User: The target is a DUF4177 domain-containing protein from unclassified Myxococcales.

Target sequence: MRWQYKRVELDIADVAEASFGHHLDRLGSAGWELVTAIQHARHGYSREVHLLFKRAALDMGELTPE

Starting nanobody, numbered sequentially: QVQLVESGGGSVQAGGSLRLSCAASGSISSFYWVGWYRQAPGKQRELVAAIYSDGGTVYADFVKGRFTISRDNAKNTVYLQMNSLKPEDTAVYYCKAITSSGENDYIWKSYWGQGTQVTVSS

Here is the predicted structure of the unmutated complex.
Amino acid sequence: MRWQYKRVELDIADVAEASFGHHLDRLGSAGWELVTAIQHARHGYSREVHLLFKRAALDMGELTPE
Amino acid sequence: QVQLVESGGGSVQAGGSLRLSCAASGSISSFYWVGWYRQAPGKQRELVAAIYSDGGTVYADFVKGRFTISRDNAKNTVYLQMNSLKPEDTAVYYCKAITSSGENDYIWKSYWGQGTQVTVSS
């Protein structure tokens, strides 16, 4: 089993925004599973959030999400 | 630097129509997501309608087919056609765009417009 990975970097305000669930559902419909979220904390809180997703690479030509 | 310019707001009587426009100012290669939101005084901002770069749309339940979102790829502009307007549609309407870059290392950048007033009188 091979995995494709995607990292989405976004502002924390976008995570809290009401449309965020639509973005997750769109990624999910393209086969992406959320693995973890990372927020860098150096000298206080960063507004950057990194979401890490994985998807099975077996059918790489079948999923072409934007 | 990207700026969003909303236009098309104004005052209309109930049952009337307005067309809002959200145009990108400056260099922009693609929108991942463009959404119209509204906020009435004393209320939370809520999603009205949105369009993804592939043409997929989202509508809030209260729209009930009265509003249509569309995009003009040549003008980098997204439109919200609002028909059968009701007094409860009175609000400041904002557009929000999310741009994206990369393929497996996606960076979403979001931008808000300053808003345009829509007033619907009975």
């Amino acid at each position: 089993m091979r995995w494709q990975y995607k990292r989405v970097e976004l502002d924390i305000a976008d995570v809290a925004e009401a449309s965020f669930g639509h973005h997750l559902d769109r990624l999910g419909s393209a086969g992406w599973e959320l693995v973890t979220a990372i927020q860098h904390a150096r000298h206080g809180y960063s507004r950057e959030v990194h979401l890490l997703f994985k998807r099975a690479a077996l059918d790489m030509g079948e999923l072409t999400p934007e | 630097q990207v700026q969003l310019v909303e236009s098309g707001g104004g005052s209309v009587q109930a049952g009337g129509s307005l067309r809002l426009s959200c145009a990108a100012s400056g260099s922009i290669s693609s929108f991942y997501w463009v959404g119209w939101y509204r906020q009435a005084p004393g209320k939370q901002r809520e999603l009205v309608a949105a369009i993804y770069s592939d043409g997929g749309t989202v509508y809030a339940d209260f729209v009930k087919g009265r509003f249509t979102i569309s995009r003009d790829n040549a003008k980098n502009t997204v439109y919200l056609q609002m028909n059968s307007l009701k007094p409860e549609d009175t609000a400041v309407y904002y557009c929000k765009a999310i741009t994206s870059s990369g393929e497996n290392d996606y960076i979403w950048k979001s931008y808000w417009g300053q808003g345009t007033q829509v007033t619907v009188s009975s």

Expert: All structures and binding outcomes here are predictions from computed models of the complex, not measurements.

User: Does W108Q/S110R do anything to binding at all?

Expert: Yes, it greatly weakens predicted binding. In the binder's CDR3, Trp108 packs against target Val8, Leu10 and His23 and pairs backbones with Glu9, while Ser110 hydrogen-bonds to target Asp14. The mutant has no reliable pose. Losing the large ring or crowding in an arginine could each be responsible.

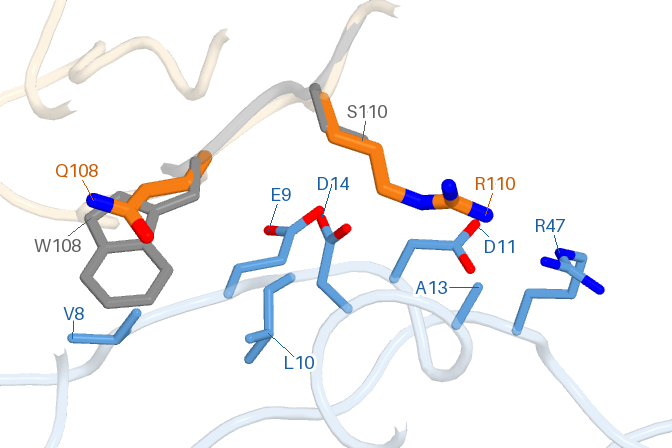
W108Q/S110R overlaid on the earlier pose near target Val8, Leu10 and Asp14, with old side chains gray, new ones orange and target residues blue. Each close-up shows one of several predicted models, with close polar atoms joined by dashes; the discussion ignores those that don't recur across predictions.

User: Does Y52F/I98N leave affinity intact?

Expert: No, predicted affinity drops. The binder's CDR2 Tyr52 hydrogen-bonds to target His23 and the His22 backbone, and rests against His23 and Arg26. Its CDR3 Ile98 also touches His23. The mutant cannot be placed confidently, perhaps because it removes both a hydroxyl and a nonpolar contact around one histidine.

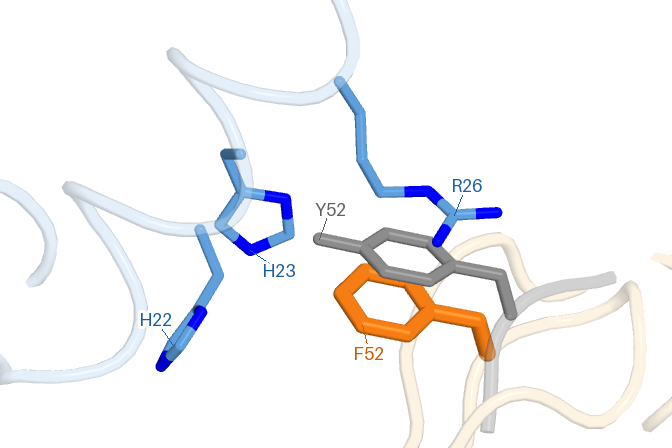
Y52F near target His22, His23 and Arg26.

User: Is S110Q an upgrade?

Expert: No, a predicted downgrade. The binder's Ser110 hydrogen-bonds to target Asp14, whereas the glutamine mutant finds no dependable pose. Since the arginine-containing mutant also fares poorly, this spot may have room for only a short side chain.

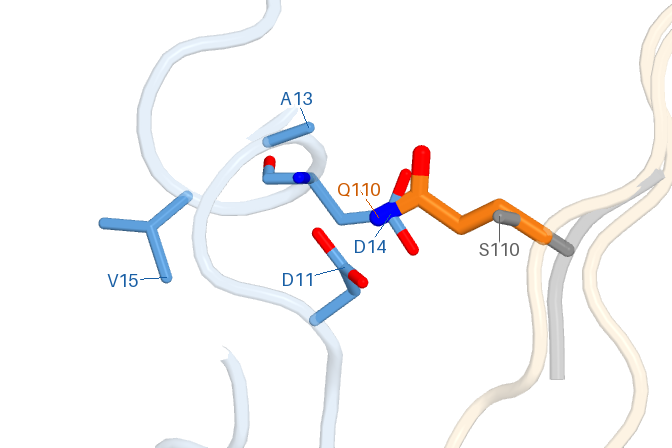
S110Q overlaid on the earlier pose near target Asp11 and Asp14.

User: Is W33F better, worse or the same for binding?

Expert: Far better, the models predict, and it becomes the template, the design that further replacements build on. In CDR1, Phe33 sits against target Ser19 and His23 as tryptophan does. Binder Asp105 and Tyr106 gain contact with target Arg7 and Lys6 respectively, while binder Tyr32 leaves Arg26. The smaller ring may let the binder seat more snugly.

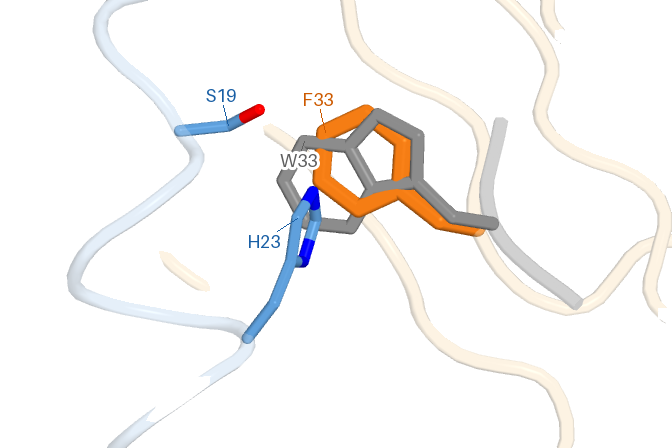
W33F beside target Ser19 and His23.

User: Does E103Y/Y106E affect binding?

Expert: Yes, it strengthens predicted binding and becomes the template. In CDR3, Glu103 has no stable contact, but Tyr103 touches target Pro65 and hydrogen-bonds through backbone to Lys6. Binder Glu106 trades tyrosine's hydrogen bond to target Lys6 and packing on Lys6 and Val8 for a Lys6 salt bridge, keeping its backbone pairing with Arg7 and Glu9. Binder Asp105 stops packing against target Arg7. An acid suits a lysine neighbor, but either replacement could supply the gain.

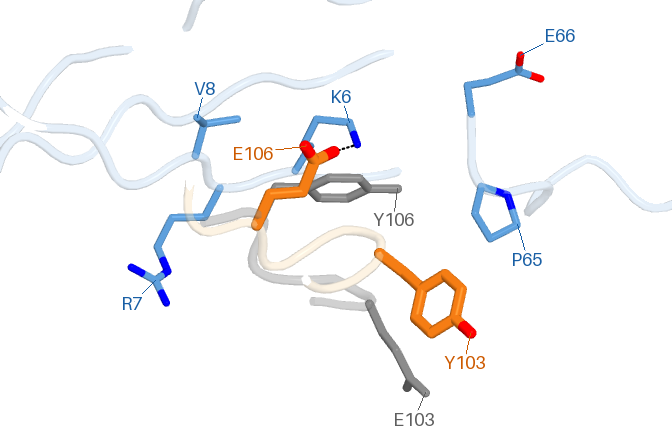
E103Y/Y106E near target Lys6, Arg7, Val8 and Pro65.

User: Does affinity survive Y52F/K96Y?

Expert: No, modeled affinity falls. The binder's Phe52 packs against target His22, His23 and Arg26 but loses the hydrogen bonds to His23. In CDR3, Tyr96 replaces lysine's salt bridges to target Asp14 and Glu17 with a hydrogen bond to Asp14. Binder Tyr37 also leaves Glu17. New framework contacts, including a salt bridge from binder Arg45 to Glu17, apparently fail to compensate.

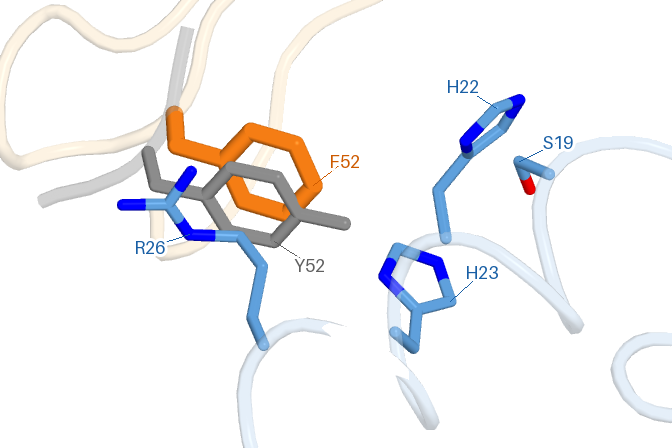
Y52F among target Ser19, His22, His23 and Arg26.

User: Is V58I/K109R an upgrade?

Expert: No, more of a sidegrade in the predictions, so the template stays. In CDR2, Ile58 touches target His22 as valine does. In CDR3, Arg109 forms a salt bridge to target Glu9 that lysine lacks. Competition from water may make that bridge worth little.

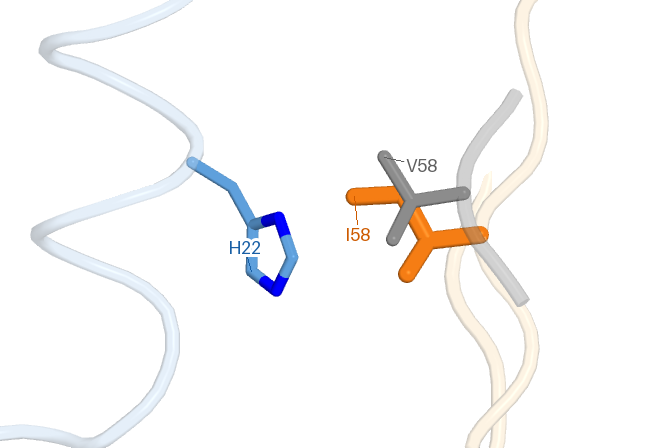
V58I beside target His22.

User: How does Y52K compare with the template?

Expert: Far worse, by prediction. The binder loses the ring that lies against target His23 and Arg26 and the hydroxyl that bonds to His23, and no convincing pose emerges. Lysine also brings positive charge close to Arg26, which probably adds to the harm.

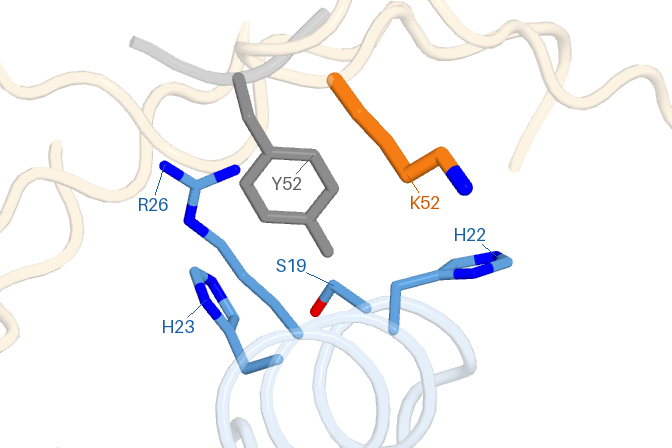
Y52K near target His22, His23 and Arg26.

User: Does I98L/K109R do anything to binding?

Expert: Not really, it's predicted to be neutral. The binder's Leu98 keeps isoleucine's contact with target His23, suggesting that either nonpolar shape fits. Binder Arg109 again reaches target Glu9 without evident benefit.

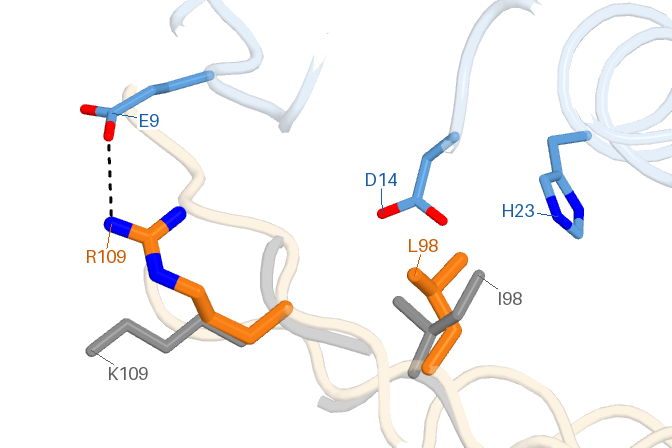
I98L/K109R near target Glu9, Asp14 and His23.

User: Does V58I alone leave affinity intact?

Expert: Yes, computed affinity is intact. Either side chain on the binder rests against target His22, and the extra carbon finds no new partner.

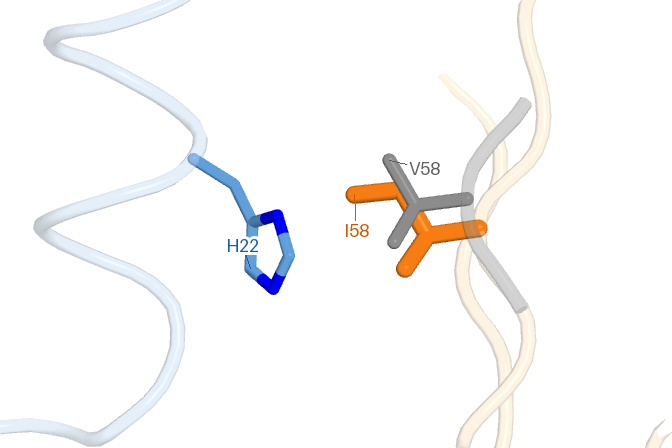
V58I next to target His22.

User: Is I107V an improvement?

Expert: No, a predicted sidegrade. The binder's CDR3 residue 107 leans on target Glu9 either way. Both side chains are beta-branched, which suits an extended backbone running along a target strand.

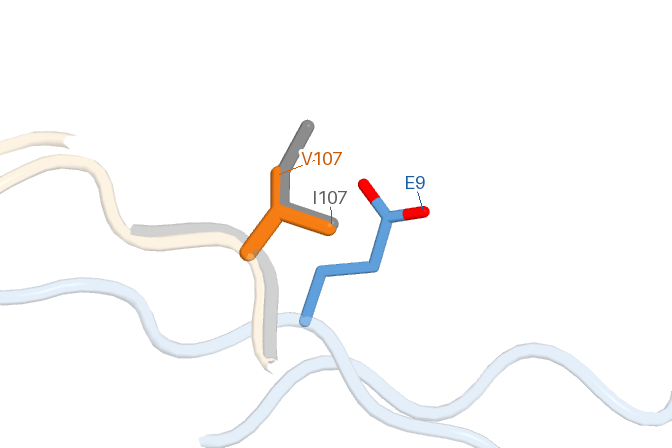
I107V beside target Glu9.

User: Is F33H/D54E better, worse or the same?

Expert: Much worse in the models, with no trustworthy pose. In the template, Phe33 packs against target Ser19 and His23, and CDR2 Asp54 forms a salt bridge with target Arg26. Glutamate keeps the charge, so the more polar ring at 33 is the likelier cause, though this pair cannot establish that.

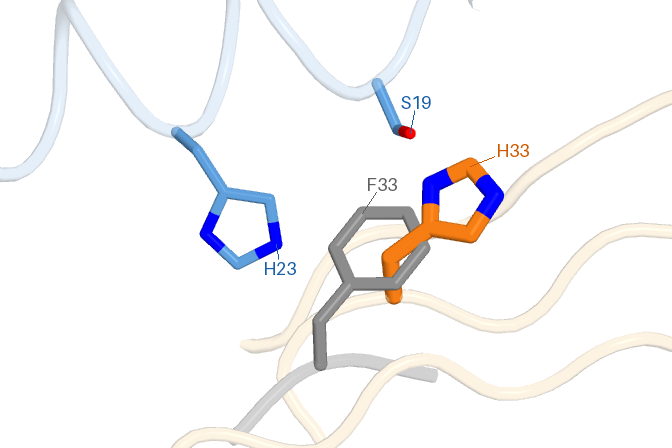
F33H near target Ser19 and His23.

User: Does G56I change binding at all?

Expert: Not really, the prediction is neutral. The binder's CDR2 Gly56 has no lasting contact, and isoleucine only grazes target Arg26. The position seems too peripheral for added bulk to matter.

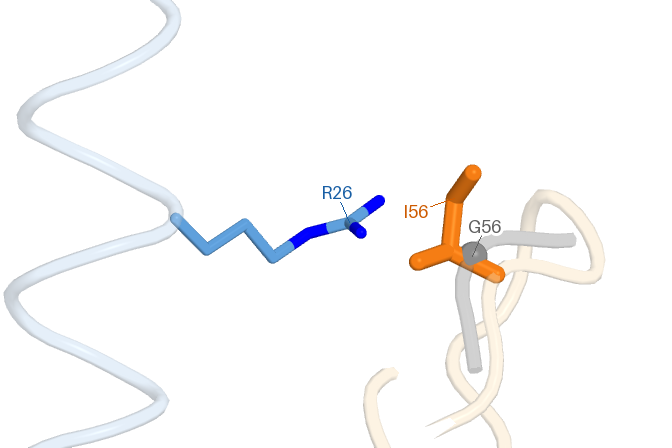
G56I near target Arg26.

User: Does Y52W/V58T preserve affinity?

Expert: No, predicted affinity drops. The binder's Trp52 lies against target His22 and Arg26 but loses tyrosine's packing and hydrogen bonds with His23. Binder Thr58 keeps valine's His22 contact. That points toward position 52, although threonine's polarity may contribute.

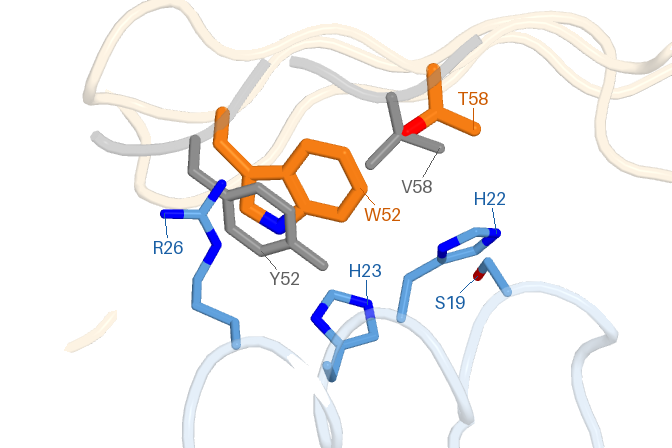
Y52W/V58T near target His22, His23 and Arg26.

User: Is V58E/D105G an upgrade?

Expert: No, a large predicted downgrade, and the pose becomes uncertain. Binder Glu58 puts a charge where valine packs against target His22. Binder Gly105 removes the template's salt bridge to target Arg7 and may loosen CDR3. Either could explain the loss.

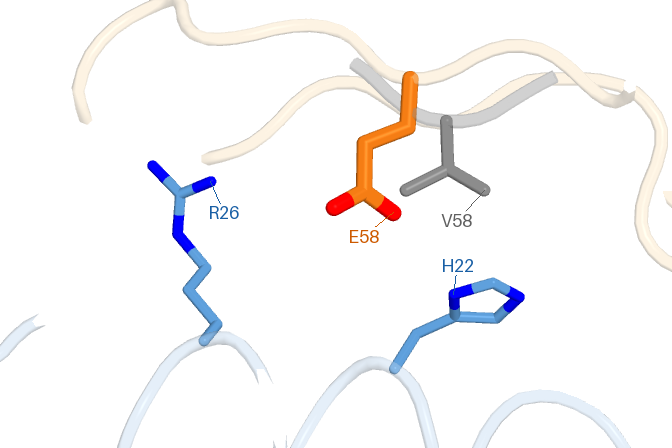
V58E near target His22 and Arg26.

User: Where does Y103F/I107P stand against the template?

Expert: It is predicted to be far worse. The binder's Phe103 keeps its backbone bond to target Lys6 but moves from Pro65 to Lys6, Val8, Leu27 and Trp32. Binder Pro107 only brushes target Glu9, where isoleucine packs. Despite some new packing elsewhere, binder Asn104 loses its backbone bond to target Arg7, and binder Asp105 and Glu106 lose their salt bridges. Proline plausibly distorts the strand pairing, but neither replacement is tested alone.

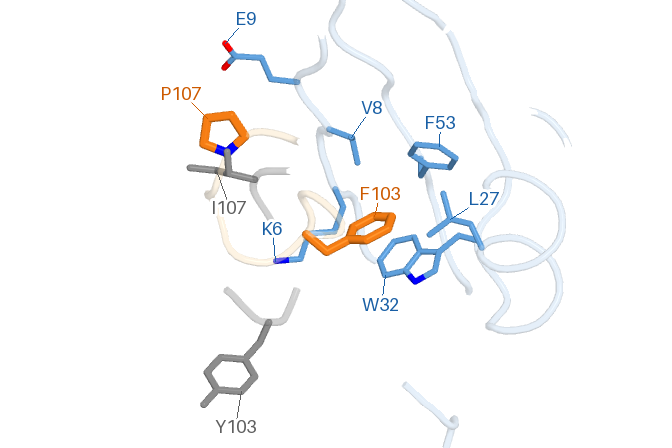
Y103F/I107P near target Lys6, Glu9, Leu27 and Trp32, with the old binder overlaid on the new pose.

User: Does F33S have any effect on binding?

Expert: Yes, it sharply weakens modeled binding. The binder's Ser33 scarcely reaches target His23 and gives up Ser19. Binder Tyr52 loses its bond to the His23 backbone, and binder Arg45 replaces Tyr37 at target Glu17. With tryptophan apparently too bulky, serine too small and histidine perhaps too polar, a medium nonpolar ring seems to fit best.

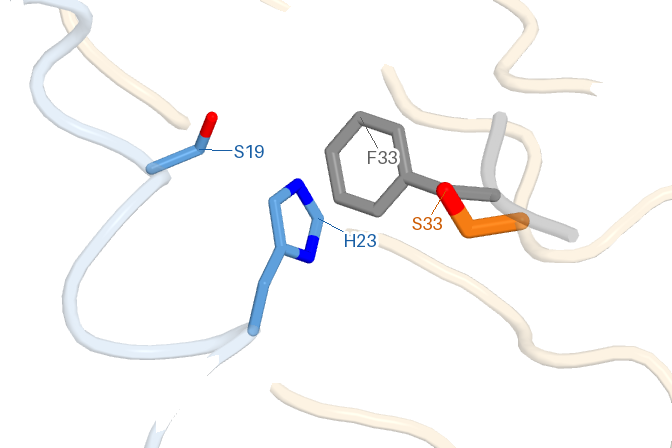
F33S near target Ser19 and His23.

User: Does V58I/N104R leave affinity intact?

Expert: Yes, expected affinity holds. Binder Ile58 stays on target His22. In CDR3, Arg104 keeps asparagine's backbone bond to target Arg7, adds packing against Gln4 and Trp32, and bonds to the Tyr5 backbone. The contacts do not explain why these additions bring no gain.

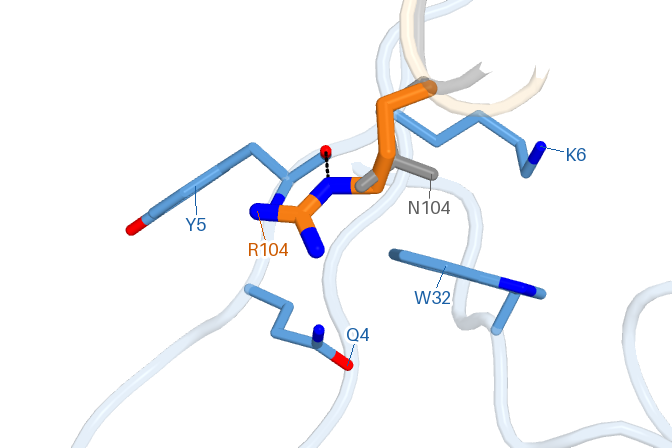
N104R near target Gln4, Tyr5 and Trp32.

User: Is D54E/N104Q an upgrade?

Expert: No, a sidegrade by prediction. Binder Glu54 keeps the salt bridge to target Arg26, and binder Gln104 keeps the backbone bond to target Arg7, which needs no particular side chain. Glutamate being tolerated here further implicates histidine in the F33H/D54E result.

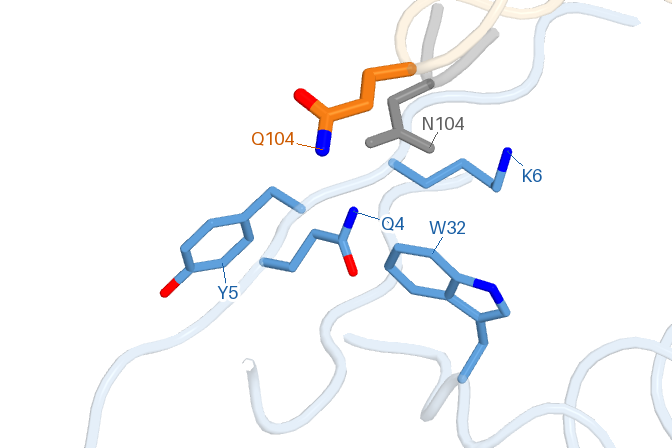
N104Q near target Gln4, Tyr5, Lys6 and Trp32.

User: Which design is best overall?

Expert: The template carrying W33F/E103Y/Y106E. It is predicted to bind far better than the starting nanobody, with moderate confidence in its interface.

Final sequence: QVQLVESGGGSVQAGGSLRLSCAASGSISSFYFVGWYRQAPGKQRELVAAIYSDGGTVYADFVKGRFTISRDNAKNTVYLQMNSLKPEDTAVYYCKAITSSGYNDEIWKSYWGQGTQVTVSS

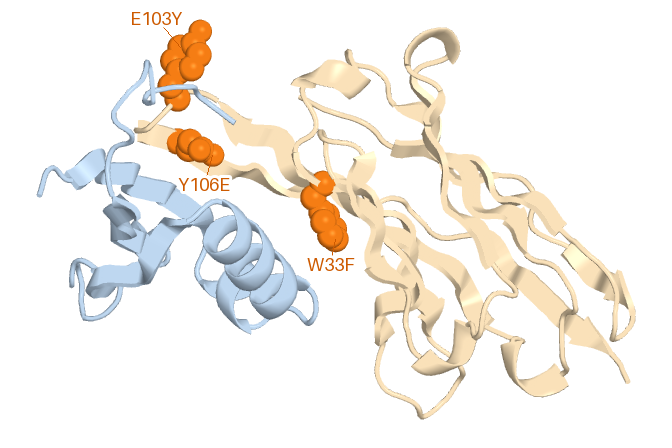
The final complex, with the target pale blue, the binder pale orange and side chains that differ from the start as orange spheres.

User: What does this target want from a binder?

Expert: The predictions favor a binder that covers the target's helical patch and pairs with its strand. At Ser19, His22, His23 and Arg26, they favor binder Phe33, Tyr52 with both ring and hydroxyl, an acid at 54, and aliphatic side chains at 58 and 98.

Along the target strand from Lys6 to Leu10, they favor an extended CDR3 with Tyr103, acids at 105 and 106 facing Arg7 and Lys6, a beta-branched residue at 107, and Trp108 on the nonpolar patch. Target Asp14 and Glu17 are met by binder Lys96, a small Ser110 and framework Tyr37. Several of these preferences rest on paired replacements or modeled contacts alone.

The models argue against a small or polar residue at binder position 33, lysine at 52 and a long side chain at 110, and less certainly against charge at 58, glycine at 105 and proline at 107. Extra contacts from binder positions 56, 104 and 109 bring no predicted gain.